Q: The target is an Hpt domain-containing protein from an unclassified Halobacteriovorax, or possibly one domain of it: MIFVKADIDPELVSLIPDFIKYTLLDYEKLSSFYKLNDIGGMSSVCHTILGSAKSYGFFQLDQIVFNLQKALKDGDEDSLQKWFETLSRYAEFLKEQYC

The starting binder is an antibody Fv: VH: QVQLQESGAELVRPGASVKLSCKASGYTFTYGTFNWVKQRPGQGLEWIGNINTSSGKTNYNQKFKDKATLTVDKSSNTAYIQLSSPTSEDSAVYYCTRRDGPDEYWGQGTTLTVSA VL: DIQLTQSPALMSASPGEKVTMTCSASSSVILIYWYQQKPRSSPKPWIYLASNLQSGVPARFSGSGSGTSYSLTISSMEAEDAATYYCQQGDDIPATFGGGTKLELK

Modelled complex:
């Protein structure tokens, strides 16, 4: 996946710094849950991100986390690893573009 | 109602391998991760390890890696812990636990006594 | 291994007193859980993710902290709060517990 900047509604621009901050914190929680095999914790964080990513214009983030959540529900370890690694690269992209 | 039902109390001789079980019921999904926790009489809690019911993937506390073997039976949503070559140091209550997001469930505990 | 040090190991409080106990980590952690255990009972999940009360936990309880320093506070001690409290980190393998704080009714 080639990462591109979010399509941000001008009315939401002032909220983006906080959105990025809390999304990166959620990524750190998800990373710890992934290490500890905490499937329930990962699913909860995915739900939180999916509740906001699309509405802030972060459609790639929404797609990545949707697929991660699907891999969790399906018990598909190969897809889980693939999409977690994709999310990790996307988190670095967020730090580079918005921090 | 979600429940973790652990196997009954065990009395074993030193060296006689023992296998404890933890059956999950009342769940709305067929996968999860079981954790095992040890508590010796009058002592604190020690995390032994965990196992994913779907993949069988395990994580072990290095302290228990040569003592404990974690397995699952997917069809019955049951987790097992096998203790090899038990000694008096293995006499403890063994808990199984599981998290489903914010919710966390603990079994009632299985008392293992390793007689002299 | 991430070590969790709970302080104090033993404390007493009279009904109505404010109680604060701490959990110190040997390195920075994000995922901290608290458990209440009474004699002859399994530990009960009490606080998850540092500050969120489990269902059924009285509102007089609170959790706070970040990094290496976390605390559990009871705003006004009740007799039923006498128990041992454990913290646990979920950031790294092994998912270590603290040594516990035994809280007694004075």
């Amino acid at each position: 996946m080639i990462f591109v900047k979010a399509d941000i509604d001008p009315e939401l621009v002032s909220l983006i710094p906080d959105f990025i901050k809390y999304t990166l914190l959620d990524y750190e929680k998800l990373s710890s849950f992934y290490k500890l095999n905490d499937i329930g914790g990962m699913s909860s964080v995915c739900h939180t991100i999916l509740g906001s990513a699309k509405s802030y214009g972060f459609f790639q983030l929404d797609q990545i986390v949707f697929n991660l959540q699907k891999a969790l529900k399906d018990g598909d370890e190969d897809s889980l690893q693939k999409w977690f690694e994709t999310l990790s690269r996307y988190a670095e992209f967020l730090k580079e573009q918005y921090c | 109602q979600v429940q973790l039902q652990e196997s009954g109390a065990e009395l074993v001789r030193p060296g006689a391998s023992v296998k404890l079980s933890c059956k999950a019921s009342g769940y709305t999904f067929t996968y999860g991760t079981f954790n095992w926790v040890k508590q010796r009489p009058g002592q604190g809690l020690e995390w032994i390890g965990n196992i994913n019911t779907s993949s069988g993937k395990t994580n072990y506390n290095q302290k228990f890696k040569d003592k404990a073997t974690l397995t699952v039976d997917k069809s019955s949503n049951t987790a097992y812990i096998q203790l090899s070559s038990p000694t008096s140091e293995d006499s403890a209550v063994y808990y199984c636990t599981r998290r489903d997001g914010p919710d966390e469930y603990w079994g009632q505990g299985t008392t293992l006594t390793v007689s002299a | 291994d991430i070590q969790l040090t709970q302080s104090p190991a033993l404390m007493s409080a009279s009904p109505g007193e404010k109680v604060t106990m701490t959990c110190s980590a040997s390195s920075s952690v994000i995922l901290i859980y608290w458990y209440q255990q009474k004699p002859r009972s399994s530990p009960k999940p009490w606080i998850y993710l540092a500050s969120n009360l489990q269902s059924g936990v009285p509102a007089r309880f609170s959790g706070s902290g970040s990094g290496t320093s976390y605390s559990l506070t009871i705003s006004s001690m009740e007799a039923e709060d006498a128990a041992t409290y454990y913290c646990q980190q979920g950031d790294d393998i092994p998912a270590t517990f603290g040594g516990g704080t035994k809280l007694e009714l004075k």

Where does it sit?

A: On a mostly helical surface spanning parts of E28 to S44 and L72 to E77. Target residues have no prefix, while H: and L: mark the binder's heavy and light chains, each numbered sequentially. Every structure and outcome here comes from computed predictions, not measurement. Each edit is made on the best design so far, called the parent, and compared with it.

Q: Is the H:T33R variant a weaker or stronger partner for the target?

A: Far weaker, the prediction says. H:T33, in CDR-H1, rests against N37 and hydrogen bonds to its backbone. With arginine, the binder has no reliable placement. A long, charged side chain probably cannot fit where threonine approaches this loop so closely.

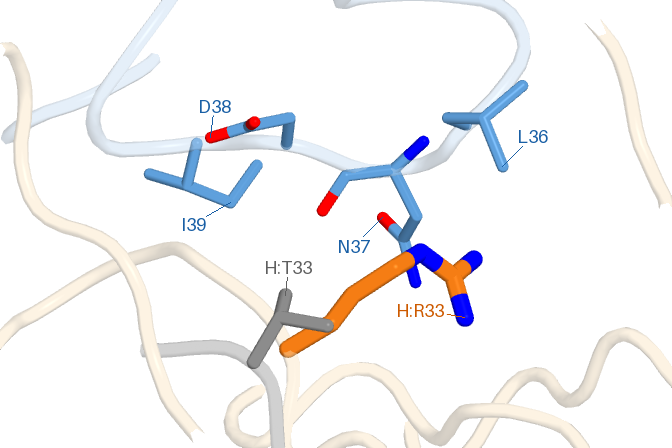
H:T33R is overlaid on the parent's pose near N37 and I39, with the old side chain gray, the new one orange and target residues blue. These views use one predicted model apiece and draw its polar contacts as dashes; a bond that most other predictions lack is treated as absent in the text.

Q: Does L:D92I make this a better binder?

A: No, it is predicted to be far worse. L:D92, in CDR-L3, forms a salt bridge with K35. Isoleucine cannot pair with that charge, and the variant's pose is uncertain, which suggests that this parent depends on the bridge.

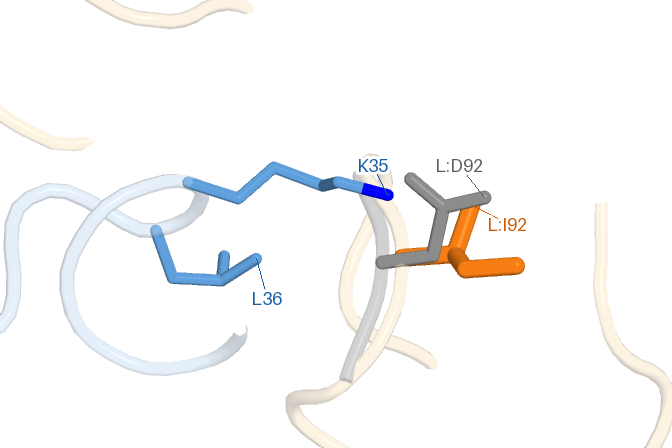
L:D92I is overlaid on the parent's pose beside K35 and L36.

Q: What is the expected effect of H:Y31M on binding?

A: It is expected to diminish binding. The CDR-H1 tyrosine lies against I39, while methionine touches I39, L72 and G75. Its wider reach may not make up for trading a rigid aromatic ring for a flexible chain.

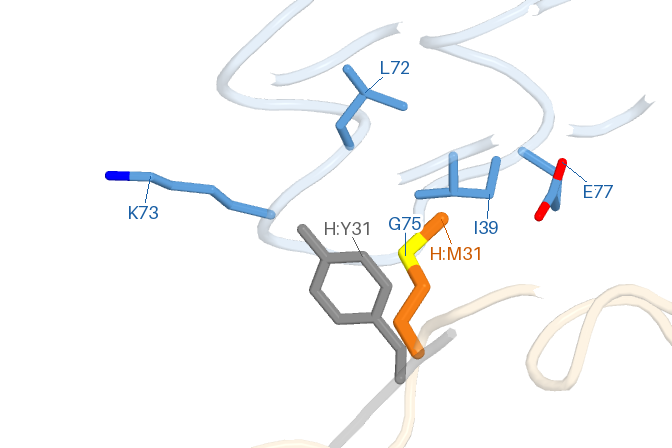
H:Y31M is shown with I39, L72 and G75.

Q: Would the H:K57P variant be preferred over the parent for engaging the target?

A: No, the parent is predicted to bind far better. This CDR-H2 position keeps its backbone hydrogen bond to N37, and H:Y31 gains contact with G75, so the contacts do not explain the loss. Proline may strain the local backbone.

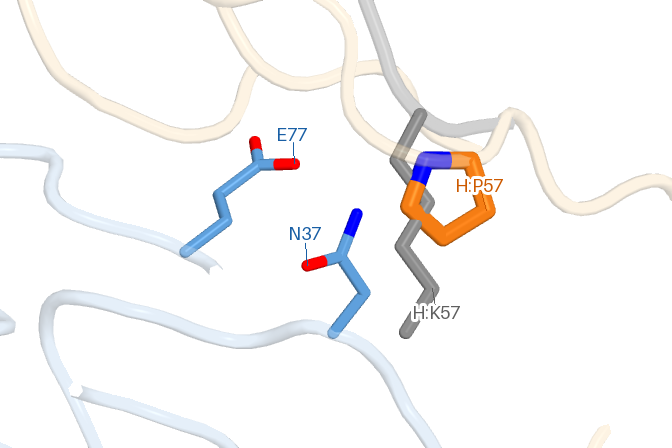
H:K57P is shown with N37 and E77.

Q: Is the L:G90M variant a weaker or stronger partner?

A: Weaker, as modelled. The CDR-L3 glycine only grazes S32 and L36. Methionine settles against F33 and L36, while H:Y31 picks up D74 and G75, and H:T33 picks up D38. Those heavy-chain changes hint that the added bulk shifts the binder into a less favorable fit.

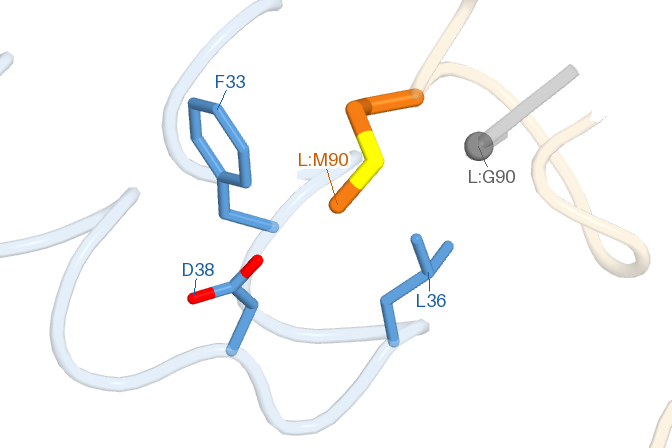
L:G90M appears beside F33, L36 and D38.

Q: Does L:D92N improve the binder?

A: No, predicted binding is far worse. Asparagine keeps roughly the shape of aspartate but lacks the charge for the K35 salt bridge, and no dependable pose emerges. Together with the isoleucine trial, this points to charge as what this parent needs here.

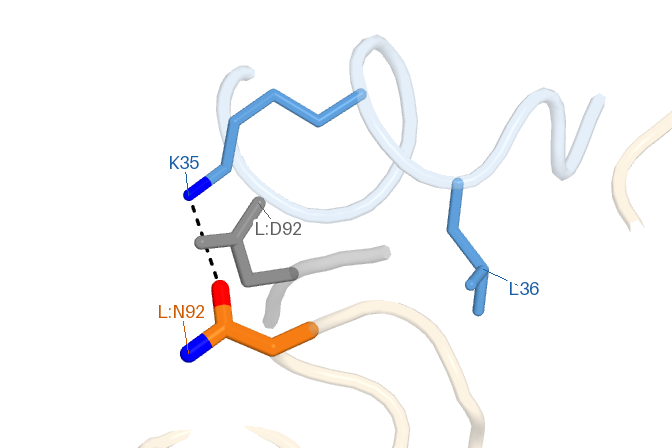
L:D92N appears beside K35 and L36.

Q: How is L:Y33D expected to affect binding?

A: It is expected to diminish binding greatly. The CDR-L1 tyrosine brushes F33 and D38, whereas aspartate holds no lasting contact. Elsewhere, H:F29 meets K73, H:Y31 meets G75, and H:T33 bonds to the I39 backbone. A negative charge near D38 may be unfavorable, or the ring may support neighboring binder loops.

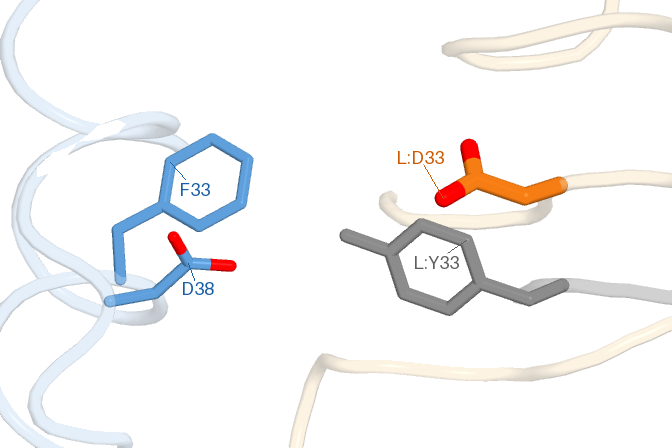
L:Y33D is drawn with F33 and D38.

Q: Would L:I30M be preferred over the parent?

A: No, the parent binds better in the prediction. This CDR-L1 isoleucine sits against E28 and K29. Methionine keeps K29 but exchanges E28 for L25, and H:Y31 gains G75. The compact, branched isoleucine may fit better along the carbon stems of the two charged residues.

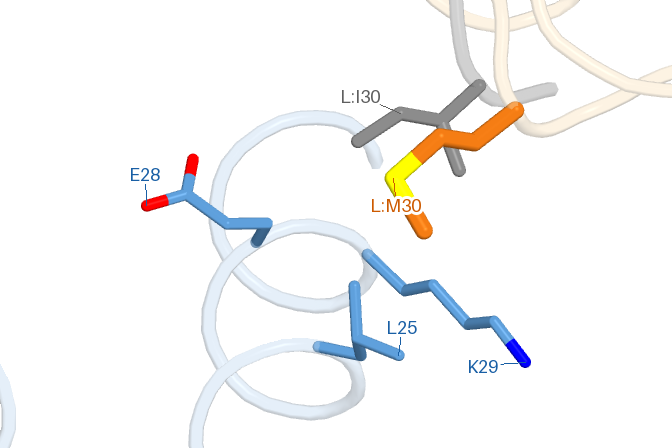
L:I30M is drawn with L25, E28 and K29.

Q: Does L:L31F give a weaker or stronger partner?

A: A far weaker one, by prediction. L:L31, also in CDR-L1, nestles against K29, S32 and F33. The phenylalanine variant cannot be placed with confidence, plausibly because its ring is too large for that spot on the helix.

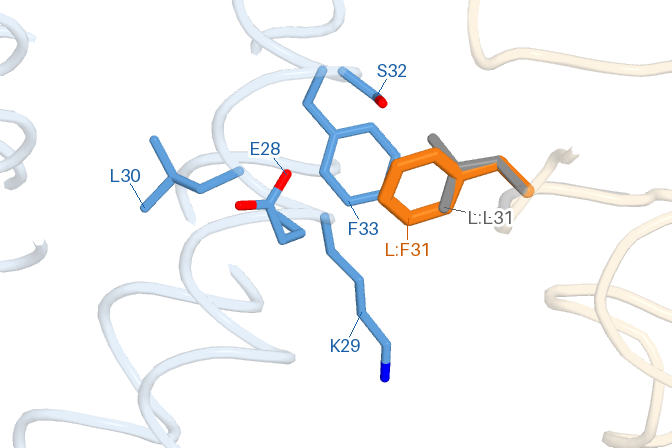
L:L31F is overlaid on the parent's pose near K29, S32 and F33.

Q: Does H:G101I make this a better binder?

A: Yes, it is predicted to, and the variant becomes the parent. The CDR-H3 glycine has only glancing contact with G40 and S44, while isoleucine reaches F33. Covering that aromatic ring with a nonpolar side chain is a likely source of the gain.

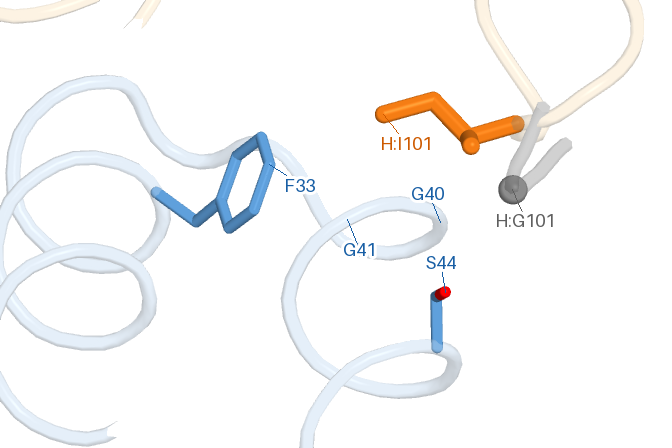
H:G101I is shown with F33, G40 and S44.

Q: What effect on binding is expected from H:N59L?

A: It is expected to enhance binding, so the parent now carries H:G101I+H:N59L. The CDR-H2 asparagine skims K35, L36 and N37, whereas leucine presses against L36 and N37. Nearby, H:N50 gains packing and a hydrogen bond with N37. Leucine seems to suit the hydrophobic L36 and may also help seat its polar neighbor.

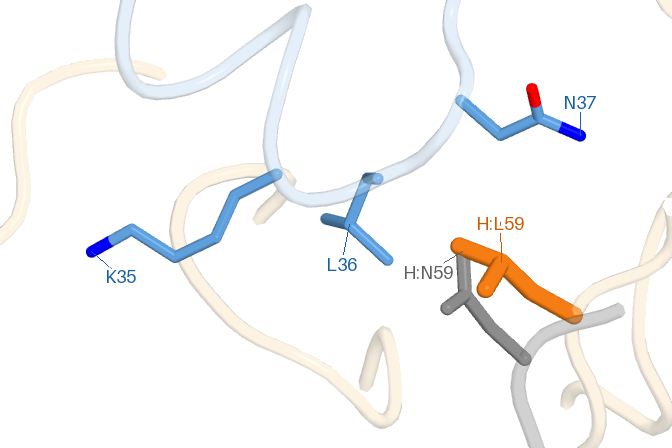
H:N59L is shown with K35, L36 and N37.

Q: Would L:I93V be preferred over this parent?

A: No, neither is predicted to bind better, so isoleucine stays. At this CDR-L3 position, isoleucine contacts L36, and valine contacts both K35 and L36. Either branched, nonpolar side chain appears to cover L36 adequately.

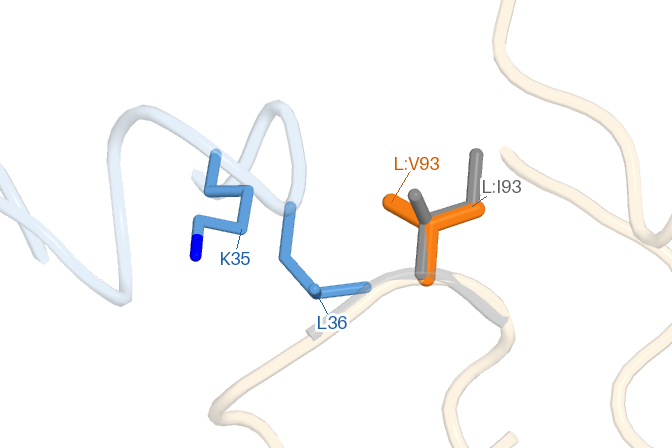
L:I93V appears beside K35 and L36.

Q: Is the H:R99F variant a weaker or stronger partner?

A: Far weaker, as computed. H:R99, in CDR-H3, forms a salt bridge with D38, while phenylalanine scarcely reaches D38 and G40. H:Y31 gains packing against I39 and S43 and a hydrogen bond to S43, but these apparently cannot offset leaving D38 without its positive partner.

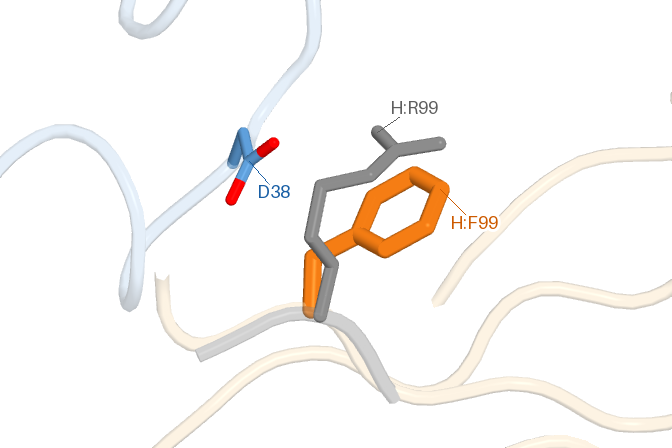
H:R99F appears beside D38.

Q: Does H:I101P make a better binder?

A: No, predicted binding is about the same, and the parent keeps isoleucine. In this parent H:I101 touches F33 and S44, while proline lies against G40, G41 and S44. Contact with F33 thus seems optional, and the benefit over glycine may come from filling the space with a nonpolar side chain.

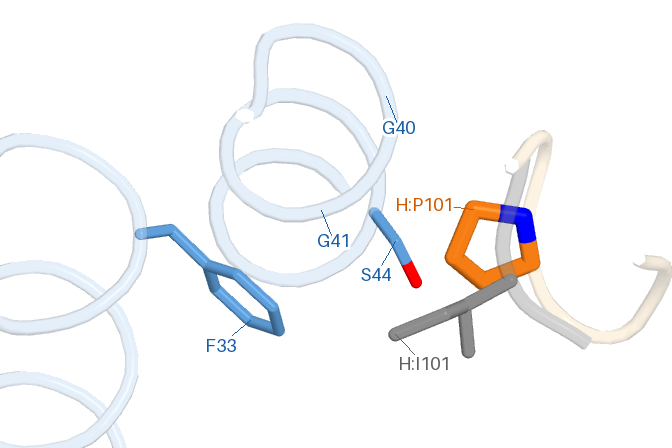
H:I101P is drawn with F33, G40, G41 and S44.

Q: What is H:N50S expected to do to binding?

A: It is expected to diminish it. H:N50, in CDR-H2, hydrogen bonds to the L36 backbone and to N37, and also rests against N37. Serine makes only faint contact with either, probably because it is too short. H:Y31 gains a hydrogen bond to S43, without making up the loss.

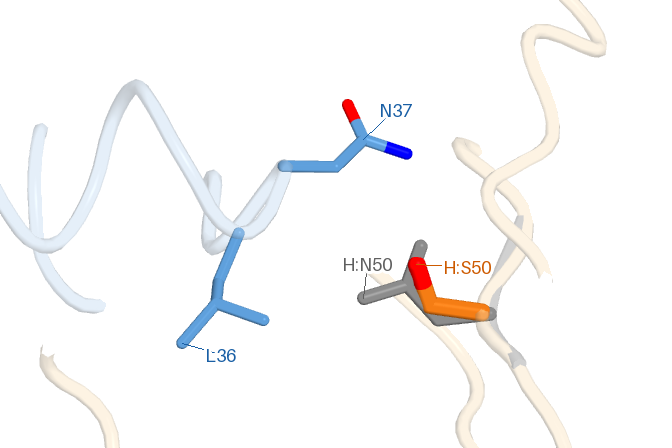
H:N50S is drawn with L36 and N37.

Q: Would L:D92N, made on the current parent, be preferred for engaging the target?

A: No, the two are predicted to bind about equally, and aspartate stays. L:D92 now touches K35 without a salt bridge, and asparagine just grazes K35 and L36. The same edit is very costly in the starting design. With H:G101I+H:N59L in place, the interface seems to rely less on this charge, though the trials do not show which edit is responsible.

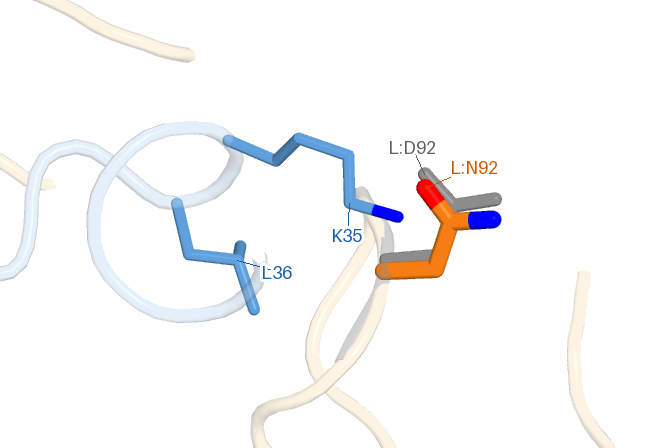
L:D92N is shown with K35 and L36.

Q: Is the H:S54W variant a weaker or stronger partner?

A: Weaker, according to the prediction. The CDR-H2 serine sits at the fringe of K73, D74 and G75. Tryptophan leans on G75 and H:Y31 gains I39, but packing is lost between H:N50 and N37, H:S55 and G75, and H:K57 and E77. The large ring probably pushes the rest of CDR-H2 out of place.

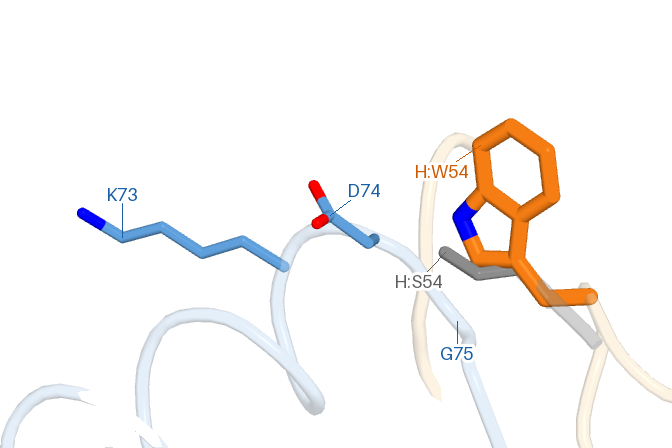
H:S54W is shown with K73, D74 and G75.

Q: Does H:K57L improve the binder?

A: No, it is about the same as modelled, so lysine stays. Both residues hydrogen bond to N37 through their backbone and lie against E77. The positive charge appears dispensable, which fits the idea that proline's cost here comes from its backbone constraints.

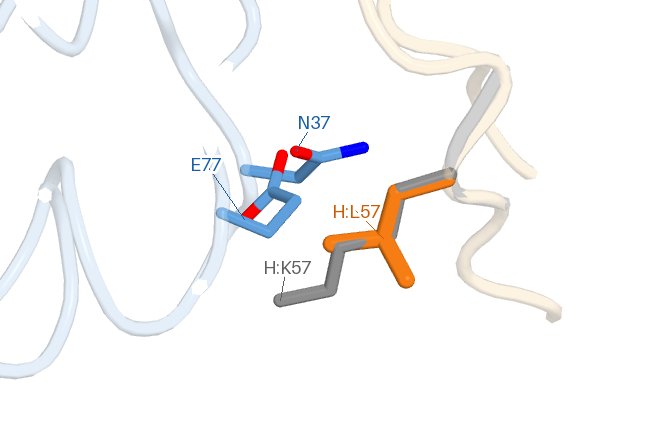
H:K57L appears beside N37 and E77.

Q: Which design is best overall?

A: The one carrying H:G101I+H:N59L. It is predicted to bind far better than the starting design, and its interface is modelled with confidence. Its sequence is: VH: QVQLQESGAELVRPGASVKLSCKASGYTFTYGTFNWVKQRPGQGLEWIGNINTSSGKTLYNQKFKDKATLTVDKSSNTAYIQLSSPTSEDSAVYYCTRRDIPDEYWGQGTTLTVSA VL: DIQLTQSPALMSASPGEKVTMTCSASSSVILIYWYQQKPRSSPKPWIYLASNLQSGVPARFSGSGSGTSYSLTISSMEAEDAATYYCQQGDDIPATFGGGTKLELK

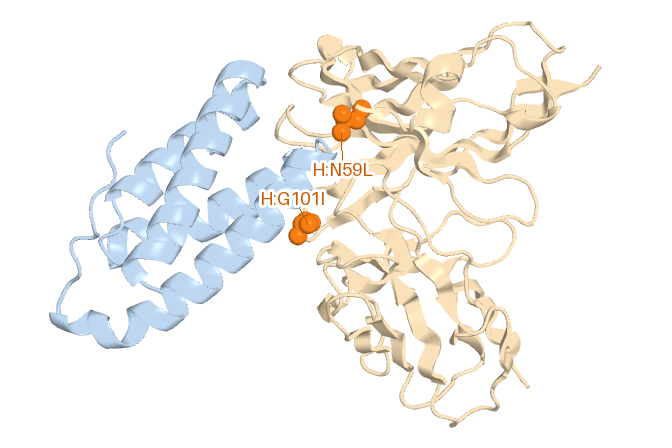
The whole final complex shows the target in pale blue and the binder in pale orange, with the H:G101I+H:N59L side chains as orange spheres.

Q: What does this target want from a binder?

A: The predictions favor close polar pairing around the N37 and D38 loop, with nonpolar packing beside it. D38 wants a positive partner, supplied by H:R99. H:N50 has the reach to hydrogen bond with N37 and the L36 backbone, and the small H:T33 bonds to the backbone of N37 and I39.

Around L36, they favor hydrophobic cover from H:L59, H:W47, L:A95 and either isoleucine or valine in place at L:I93. The patch near F33 and S44 takes H:I101 or H:P101 in preference to glycine. The helix from E28 to F33 suits the branched L:I30 and L:L31, and the tyrosines H:Y31 and L:Y33 are worth keeping.

The predictions disfavor large replacements at H:T33, H:S54, L:L31 and L:G90, proline at H:K57, aspartate at L:Y33, a shorter side chain at H:N50, and loss of the arginine facing D38. The charge of H:K57 looks optional, while that of L:D92 seems to matter when it forms a salt bridge with K35. Extra contacts alone are a poor guide: the favored additions fill open space while leaving the polar pairing at the loop intact.